# Antibody swaps against a DUF7716 domain

The target was a bacterial DUF7716 domain-containing protein.

Target sequence: MNSANFKHKIYLIEDFIQLVKQKIERSEKYDPTFFYAIYTKEDSLFLGQKILISNTVSVSDDDSEIYPEDVIAHRFSYSCSDENIQDVIDLAIQQKPNATDGELVHALNHYLEKDNFLDLN

Starting antibody Fv, numbered sequentially along each chain: VH: QVQLQQSGAELVKPGASVKLSCTPSGFPIYGRIIQWVKQRPEQGLEWIGRIVPRFGSLKYDPKFQGKATITADTSSNTAYLQLSSLTSEDTAVYYCASTLRSGYPGGFFFYWGQGTTVTVSS VL: DIEMTQSPSSLGVSVGEKVTMSCKSSQNLLHELKGKNRLAWYQQKPGQSPKLLIYWASTRYSGVPDRFTGTGSGTDFTLTISSVKAEDLAVYYCQQAYKVRATFGAGTKLELK

In silico complex, binder last:
Amino acid sequence: MNSANFKHKIYLIEDFIQLVKQKIERSEKYDPTFFYAIYTKEDSLFLGQKILISNTVSVSDDDSEIYPEDVIAHRFSYSCSDENIQDVIDLAIQQKPNATDGELVHALNHYLEKDNFLDLN
Amino acid sequence: QVQLQQSGAELVKPGASVKLSCTPSGFPIYGRIIQWVKQRPEQGLEWIGRIVPRFGSLKYDPKFQGKATITADTSSNTAYLQLSSLTSEDTAVYYCASTLRSGYPGGFFFYWGQGTTVTVSS
Amino acid sequence: DIEMTQSPSSLGVSVGEKVTMSCKSSQNLLHELKGKNRLAWYQQKPGQSPKLLIYWASTRYSGVPDRFTGTGSGTDFTLTISSVKAEDLAVYYCQQAYKVRATFGAGTKLELK
């Protein structure tokens, strides 16, 4: 994917995971236009779940959180950062190159709950 | 186990400055929100401010504008709190705290350092 | 600025008793998108740093015993300890996370009789 074409879209989580595996949703050089967050309507992640990929949350002068307009319009809420999913998927694939999408979602849920990485081996 | 290791106790004179450090073990500060909290003897908790090292963004409570300077050095994985023009009112324990790695939107204090005691005496 | 008011300031209790303490905010802490209240409870034992007990008003943090229960919504919140143990001697603080600028209540000190 070129530039930020992947943002402001709703995905099935497994379809977005394919983009993360291919690393096409991130830049090798520092480029804030590639920064994103994952937004969900549920408290946990699961296969077949719809997720919204959008800009990061920002802060107003009065210390209020500012959510992207598409997040507000579709009534999603923050789940995790681009670094969270990138780190988890990269490590999981390094451990088990043939990891299933179910295993990858499990690894991500473990990380978000336990703040450490699941060992897939 | 996540730990936020803070620098040692400081005994300083009025008018001096001090720089406190906070170094997490087990994770990089780059993906976190690092916050600082003051607790005077036998008193409650006062939020000083925060830094988001990835974005370099800062927020301070207005009471600490001009008193506190928060910085971070991602290469040494350390956040800092500098206090200037010290008075007896600055005598307190200073805590650093962090979000979970997944923890934005932030605002909850999941991990706390052990605290650094700053004593300002003449 | 969001003010957080805790009551009582201190409580004397015996081991095994049920304890409740109150936290009130000057404004509604409900996060509309998340459907959860941006409130946390912390425990600070003597000589120790604070530790998170409950976030989102009612979610126990990992490792927190189930005798600790957070309830409430909007502006009124309660921490309940169903059966106090000696190790629960501490000051308990509530904190709003509705704004980035966090504010804490003054604390409720739990003392053994």
């Amino acid at each position: 994917m070129n530039s930020a074409n992947f943002k402001h879209k709703i995905y099935l989580i497994e379809d977005f995971i394919q983009l993360v595996k291919q690393k096409i949703e991130r830049s090798e050089k520092y480029d804030p236009t590639f920064f994103y967050a994952i937004y969900t309507k549920e408290d946990s992640l699961f296969l077949g779940q719809k997720i919204l990929i959008s800009n990061t949350v920002s802060v107003s002068d009065d210390d209020s959180e500012i959510y992207p307009e598409d997040v507000i319009a579709h009534r999603f809420s923050y789940s995790c950062s681009d670094e969270n999913i990138q780190d988890v998927i990269d490590l999981a694939i390094q451990q088990k190159p043939n990891a299933t999408d179910g295993e990858l979602v499990h690894a991500l849920n473990h990380y978000l709950e336990k703040d450490n990485f699941l060992d897939l081996n | 186990q996540v730990q936020l290791q803070q620098s040692g106790a400081e005994l300083v004179k009025p008018g001096a400055s001090v720089k406190l450090s906070c170094t997490p073990s087990g994770f990089p500060i780059y993906g976190r929100i690092i916050q600082w909290v003051k607790q005077r003897p036998e008193q409650g908790l006062e939020w000083i401010g925060r830094i988001v090292p990835r974005f370099g963004s800062l927020k301070y409570d207005p009471k600490f504008q001009g008193k506190a300077t928060i910085t971070a050095d991602t290469s040494s994985n350390t956040a800092y709190l500098q206090l200037s023009s010290l008075t007896s009112e600055d005598t307190a324990v200073y805590y650093c705290a962090s979000t979970l790695r997944s923890g934005y939107p932030g605002g909850f204090f999941f991990y706390w350092g052990q605290g650094t005691t700053v004593t300002v005496s003449s | 600025d969001i003010e957080m008011t805790q009551s009582p300031s201190s409580l004397g209790v015996s081991v095994g008793e049920k304890v409740t303490m109150s936290c009130k905010s000057s404004q509604n802490l409900l996060h509309e998108l998340k459907g959860k209240n941006r409130l946390a409870w912390y425990q600070q034992k003597p000589g120790q740093s604070p530790k998170l007990l409950i976030y989102w008003a009612s979610t126990r943090y990992s490792g927190v015993p189930d005798r600790f229960t957070g309830t409430g919504s909007g502006t009124d919140f309660t921490l309940t300890i169903s059966s106090v143990k000696a190790e629960d001697l501490a000051v308990y603080y509530c904190q709003q996370a509705y704004k980035v600028r966090a504010t804490f209540g003054a604390g409720t000190k739990l003392e053994l009789k």

All structures and binding changes came from a computational model judging predicted interfaces, not from measurement.

## The heavy loops around target E83 and D115

The first mutant combined heavy R54F + Y111F. R54, in CDR-H2, had lain against target F35 and formed salt bridges with D82 and E83, while heavy Y111, in CDR-H3, had hydrogen-bonded to target D115. Predicted affinity fell sharply relative to the parent (the best design so far, here the starting one). The model could not place the mutant reliably. Losing a charge and a hydroxyl that both faced carboxylates was a plausible cause.

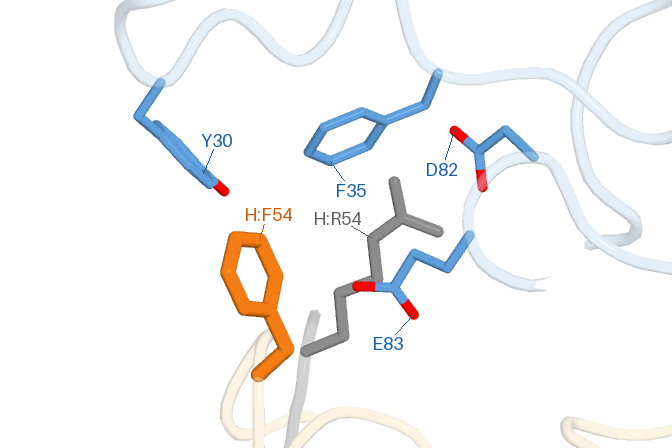
Heavy R54F, overlaid on the parent's pose near target F35, D82 and E83, with the old side chain gray, the new one orange and target residues blue. The close-ups each come from a single predicted structure, whose polar contacts are dashed; some don't hold up in repeat predictions, and the text doesn't count them.

Heavy T99N + R101L altered CDR-H3. T99 had no stable contact, whereas R101 touched target Y111 and bonded through its backbone to N84 and D115. This mutant was predicted to bind more weakly. N99 made no lasting contact either, and L101 rested on target Y111 and D115 without the backbone bonds. A neutral side chain may have suited these acidic surroundings less well.

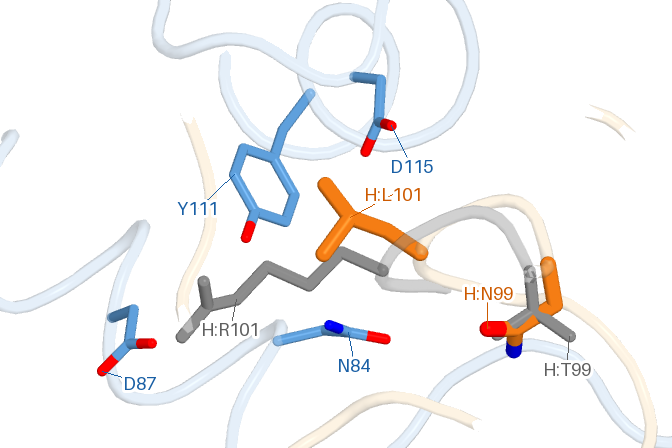
Heavy T99N + R101L, with target N84, D87, Y111 and D115.

In heavy R32K + S102Q, the CDR-H1 arginine had paired with target D115, and the CDR-H3 serine had only grazed Y78 and N84. The pair came out behind in the prediction. K32 kept the salt bridge and Q102 gained a backbone bond to target Y78, but heavy R101 left target Y111 and light V100 stopped packing on D63. These shifts did not clearly explain the decline.

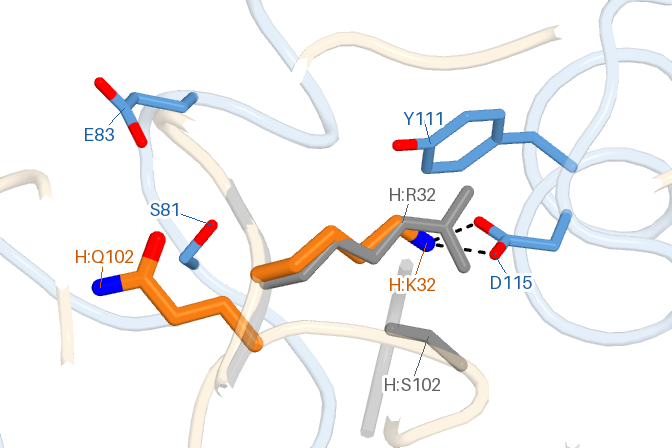
Heavy R32K + S102Q near target S81, E83, Y111 and D115, with the parent overlaid on the new pose.

## CDR-L3 and CDR-H2 along target V59 to S64

Heavy G31H + light K99T replaced a CDR-H1 glycine that skimmed target E83 and a CDR-L3 lysine that formed a salt bridge with D62, bonded to its backbone and to S64, and leaned on D63. Predicted affinity decreased steeply, and no dependable pose emerged. Short, neutral threonine probably could not replace the lysine, though the added bulk at heavy 31 may also have mattered.

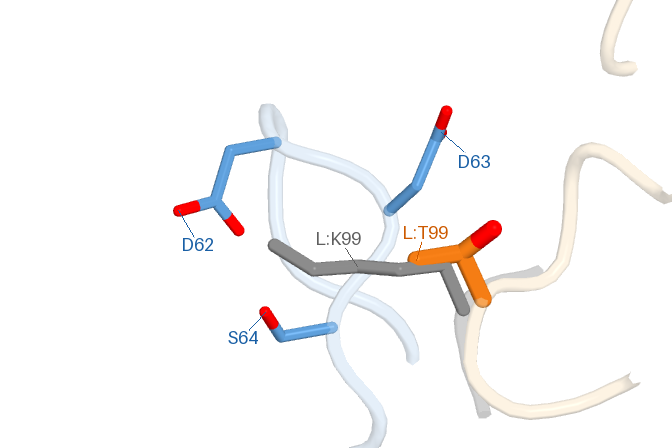
Light K99T, with target D62, D63 and S64.

Light V100L enlarged a CDR-L3 residue that sat against target V59 and D63 and shared a backbone hydrogen bond with D63. The swap was predicted to diminish binding. Leucine kept that bond and the V59 contact but no longer packed on D63, and heavy K59 lost its bond to target S60. The site appeared to fit the compact valine better.

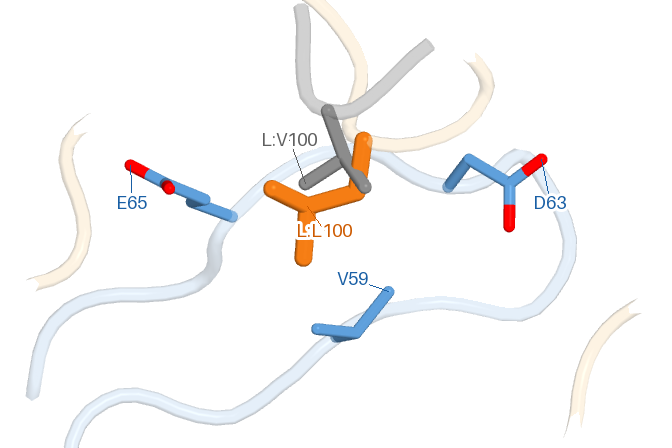
Light V100L, with target V59, D63 and E65.

Heavy R32G + light K99Y changed the salt-bridge partners of target D115 and D62, respectively. The mutant came out far behind in the prediction, with no trustworthy pose. Removing positive charge at both sites was the likely problem, but their shares could not be separated.

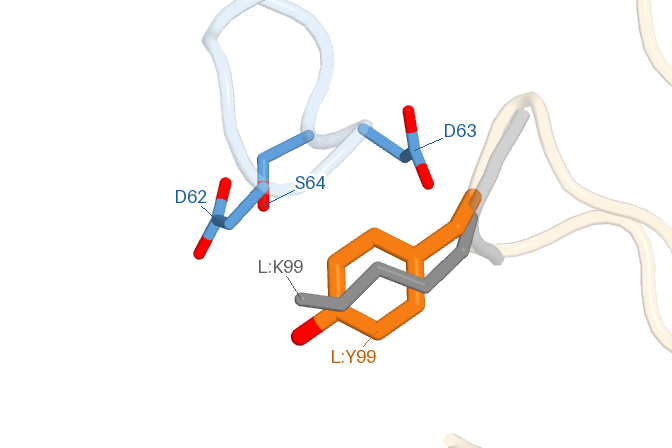
Light K99Y, overlaid on the parent's pose near target D62, D63 and S64.

Heavy K59R concerned a CDR-H2 lysine that rested on target V59, bonded to the S60 backbone and paired with D63. Predicted affinity increased, and this mutant became the parent. Arginine preserved those contacts and added a bond to the V59 backbone. Its broad guanidinium group presumably reached the backbone oxygens and the carboxylate together more easily than lysine could.

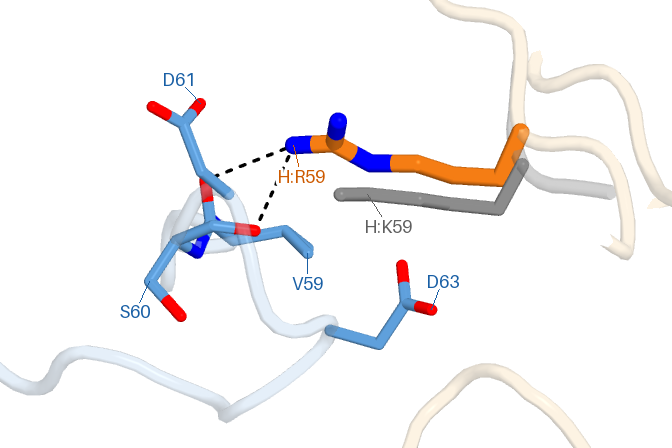
Heavy K59R, with target V59, S60, D61 and D63.

## The heavy loops and CDR-L1

The next mutant carried heavy S57E + R101K + F110Y and light H31D. S57 and F110 had no stable contacts, heavy R101 met target N84, Y111 and D115, and H31, in CDR-L1, packed against and hydrogen-bonded to target Y67. The set was predicted to boost binding, and all four swaps were carried forward. K101 retained the arginine's charge and contacts, E57 brushed target V59, Y110 stayed clear, and D31 hardly reached Y67. New packing appeared elsewhere: heavy Y111 on target D115, light L33 on I72 and light K34 on S77. These contacts may have helped, but no single swap could be credited.

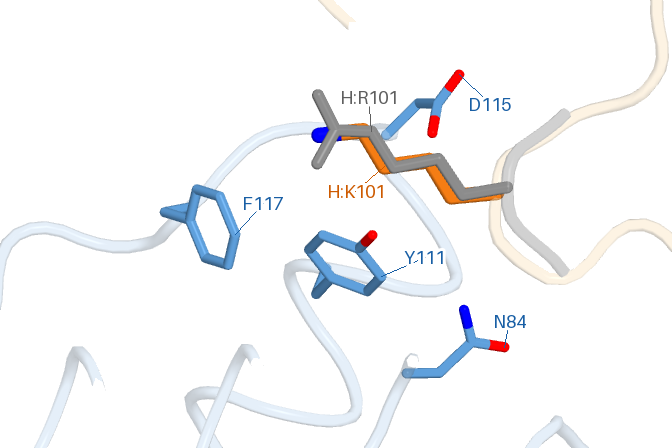
Heavy R101K, with target N84, Y111, D115 and F117.

Heavy Y30R + R54H exchanged a CDR-H1 tyrosine that lightly touched target Y30 and E83, along with the arginine bridging to D82 and E83. The mutant was predicted to bind much more weakly. R30 formed salt bridges with target E83 and D87, while H54 still lay on F35 but offered D82 and E83 only hydrogen bonds. The new charge apparently did not make up for the one lost at 54.

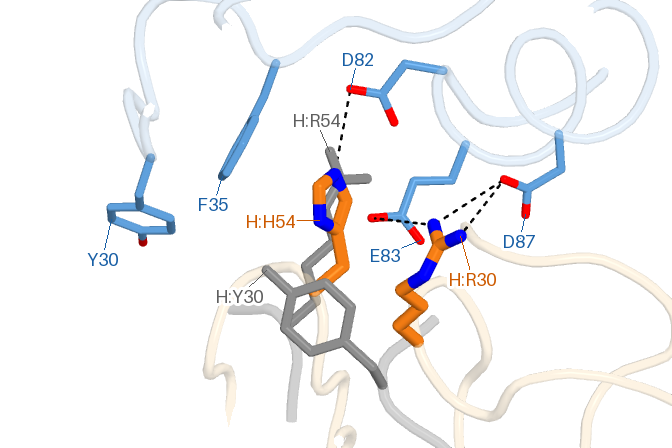
Heavy Y30R + R54H, with target Y30, F35, D82, E83 and D87.

Light R38K swapped a CDR-L1 arginine that paired with target E65 and hydrogen-bonded to Y67. Predicted affinity was essentially unchanged, so the parent stayed. Lysine held the salt bridge but dropped the Y67 bond, suggesting that the charge mattered more.

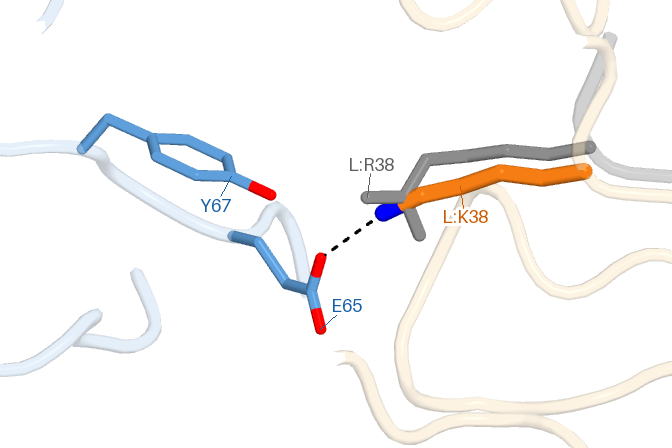
Light R38K, with target E65 and Y67.

Heavy L100I reshaped a CDR-H3 residue lying against target D115. The mutant came out about level in the prediction and was not kept. Isoleucine made the same contact, so the position of the branch seemed unimportant.

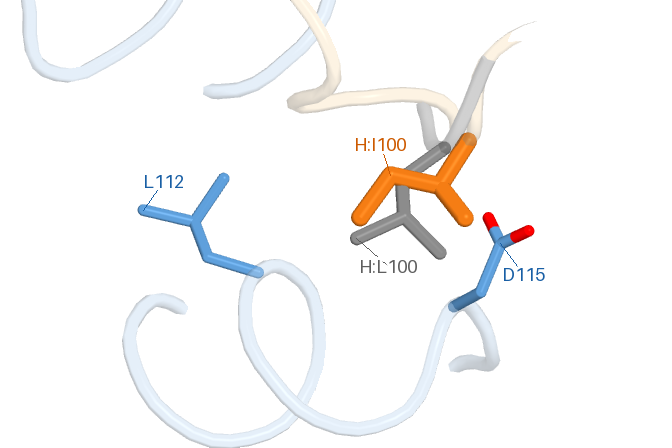
Heavy L100I, with target L112 and D115.

## CDR-H3, CDR-H2 and the light loops

Heavy Y104I was then combined with light E32T + K99L + R101F. Y104 had packed on target V57 and Y78, E32 had a backbone bond to R75, K99 engaged D62 to S64, and light R101 leaned on D63. Predicted affinity decreased. I104 only grazed Y78, T32 lost its contact, L99 touched D63 and S64 without polar bonds, and F101 stayed on D63. Heavy S102 gained bonds to target S81 and E83, which apparently did not offset the lost aromatic packing and charge.

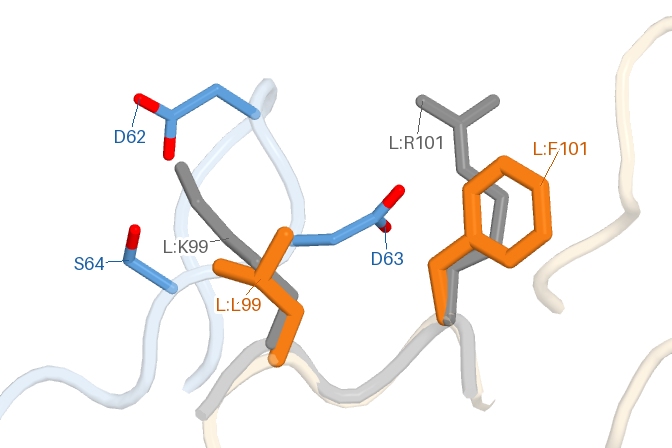
Light K99L + R101F, with target D62, D63 and S64.

Heavy R59Y replaced the arginine that bonded to the backbone of target V59 and S60 and paired with D63. The swap was predicted to diminish binding greatly. Tyrosine kept only the packing on V59. Set beside the lysine and arginine results, this suggested that the site needed a positively charged hydrogen-bond donor.

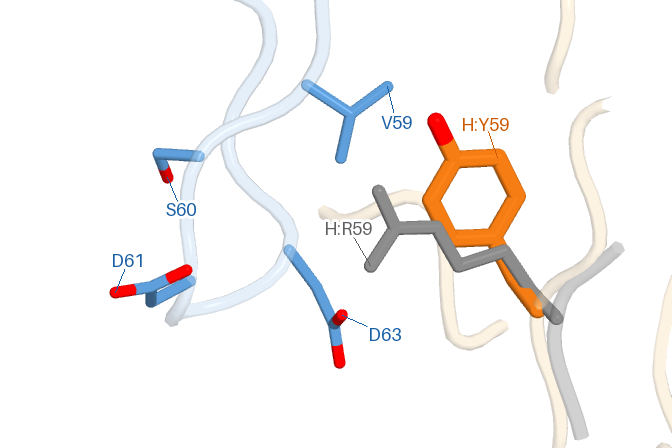
Heavy R59Y, with target V59, S60, D61 and D63.

Heavy R54S tested, on its own, the arginine spanning target F35, D82 and E83. It came out far behind in the prediction. Serine scarcely reached E83, and packing was also lost at heavy S102, heavy P105 and light L33. Consistent with the phenylalanine and histidine mutants, both reach and charge seemed necessary here.

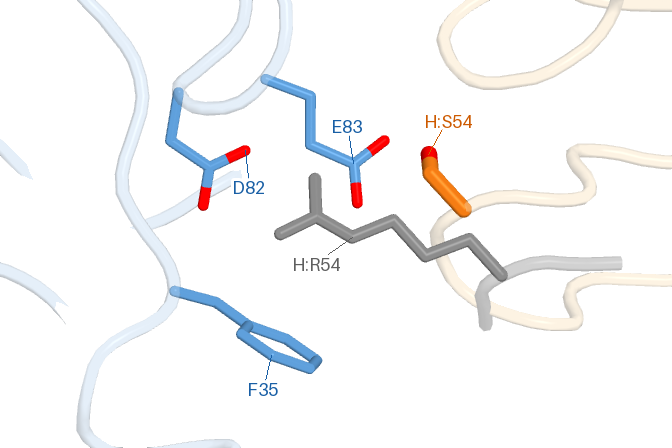
Heavy R54S, with target F35, D82 and E83.

Light R38P returned to the partner of target E65 and Y67. Predicted affinity dropped heavily. Proline made no stable contact, and light K99 lost its bond to target S64. Since lysine had been tolerated, the missing salt bridge was a likely cause, although proline may also have strained the loop.

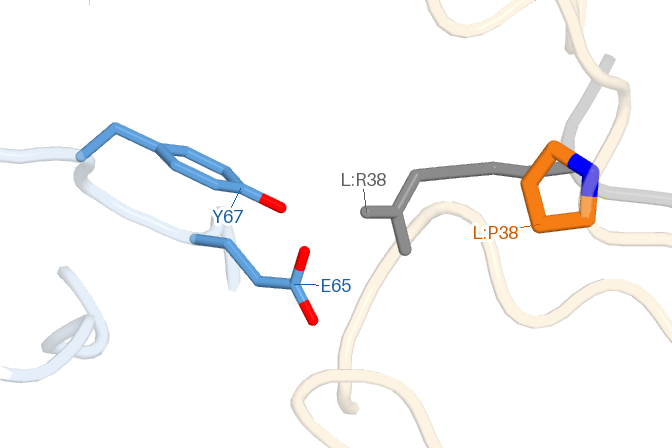
Light R38P, with target E65 and Y67.

Heavy S102G + G103H changed neighbors in CDR-H3, where S102 now rested on target L112 and G103 had no stable contact. The mutant was predicted to bind more tightly and became the parent. G102 made a backbone bond to target Y78, and H103 brushed L112. Heavy Y104 now packed on target S81 and bonded to E83, while heavy G106 bonded through its backbone to E65, although light L33 left Y67 and I72. Shifting the glycine may have let the loop settle differently. The Y78 bond alone was an unlikely explanation, since Q102 had made it too.

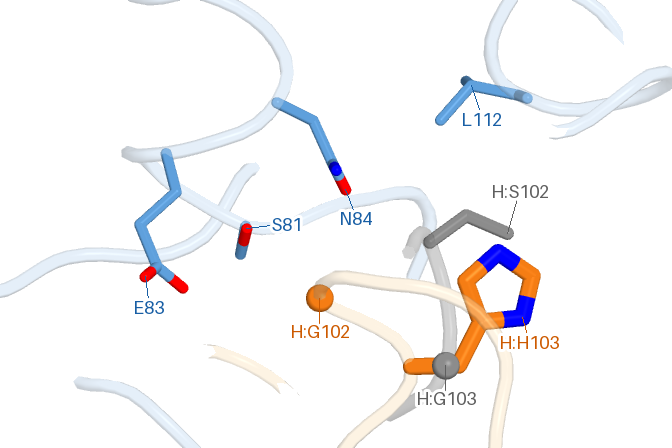
Heavy S102G + G103H near target S81, E83, N84 and L112, with the parent overlaid on the new pose.

## The resulting design and its interface

The best design overall carried heavy S57E + K59R + R101K + S102G + G103H + F110Y and light H31D. It was predicted to bind far more tightly than the start, with a confidently modelled interface.

Final sequence: VH: QVQLQQSGAELVKPGASVKLSCTPSGFPIYGRIIQWVKQRPEQGLEWIGRIVPRFGELRYDPKFQGKATITADTSSNTAYLQLSSLTSEDTAVYYCASTLKGHYPGGFFYYWGQGTTVTVSS VL: DIEMTQSPSSLGVSVGEKVTMSCKSSQNLLDELKGKNRLAWYQQKPGQSPKLLIYWASTRYSGVPDRFTGTGSGTDFTLTISSVKAEDLAVYYCQQAYKVRATFGAGTKLELK

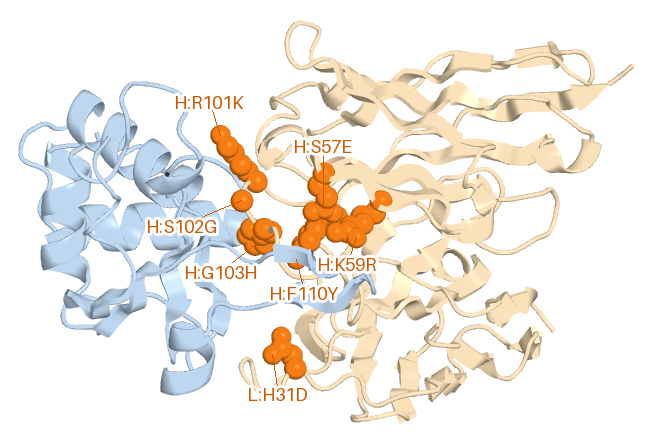
The final complex, with the target pale blue, the antibody pale orange and side chains that differ from the start as orange spheres.

The predictions favored long, positive side chains facing the target's acidic residues. Single swaps supported arginine at heavy 54 for D82 and E83, arginine at heavy 59 for D63 and the nearby backbone, and arginine or lysine at light 38 for E65. Combined swaps pointed less firmly to light K99 for D62, heavy R32 for D115, and a basic residue at heavy 101, where lysine ended up paired with target D87.

Between these charges, the model preferred valine at light 100, accepted leucine or isoleucine at heavy 100, and favored heavy G102 with H103 as a pair. Heavy F55 on target F35 and T56, and heavy P105 on V57 and Y78, supplied packing but were never varied. The main thing to avoid, on these predictions, was trading a salt-bridging residue for a neutral one, whether small or aromatic.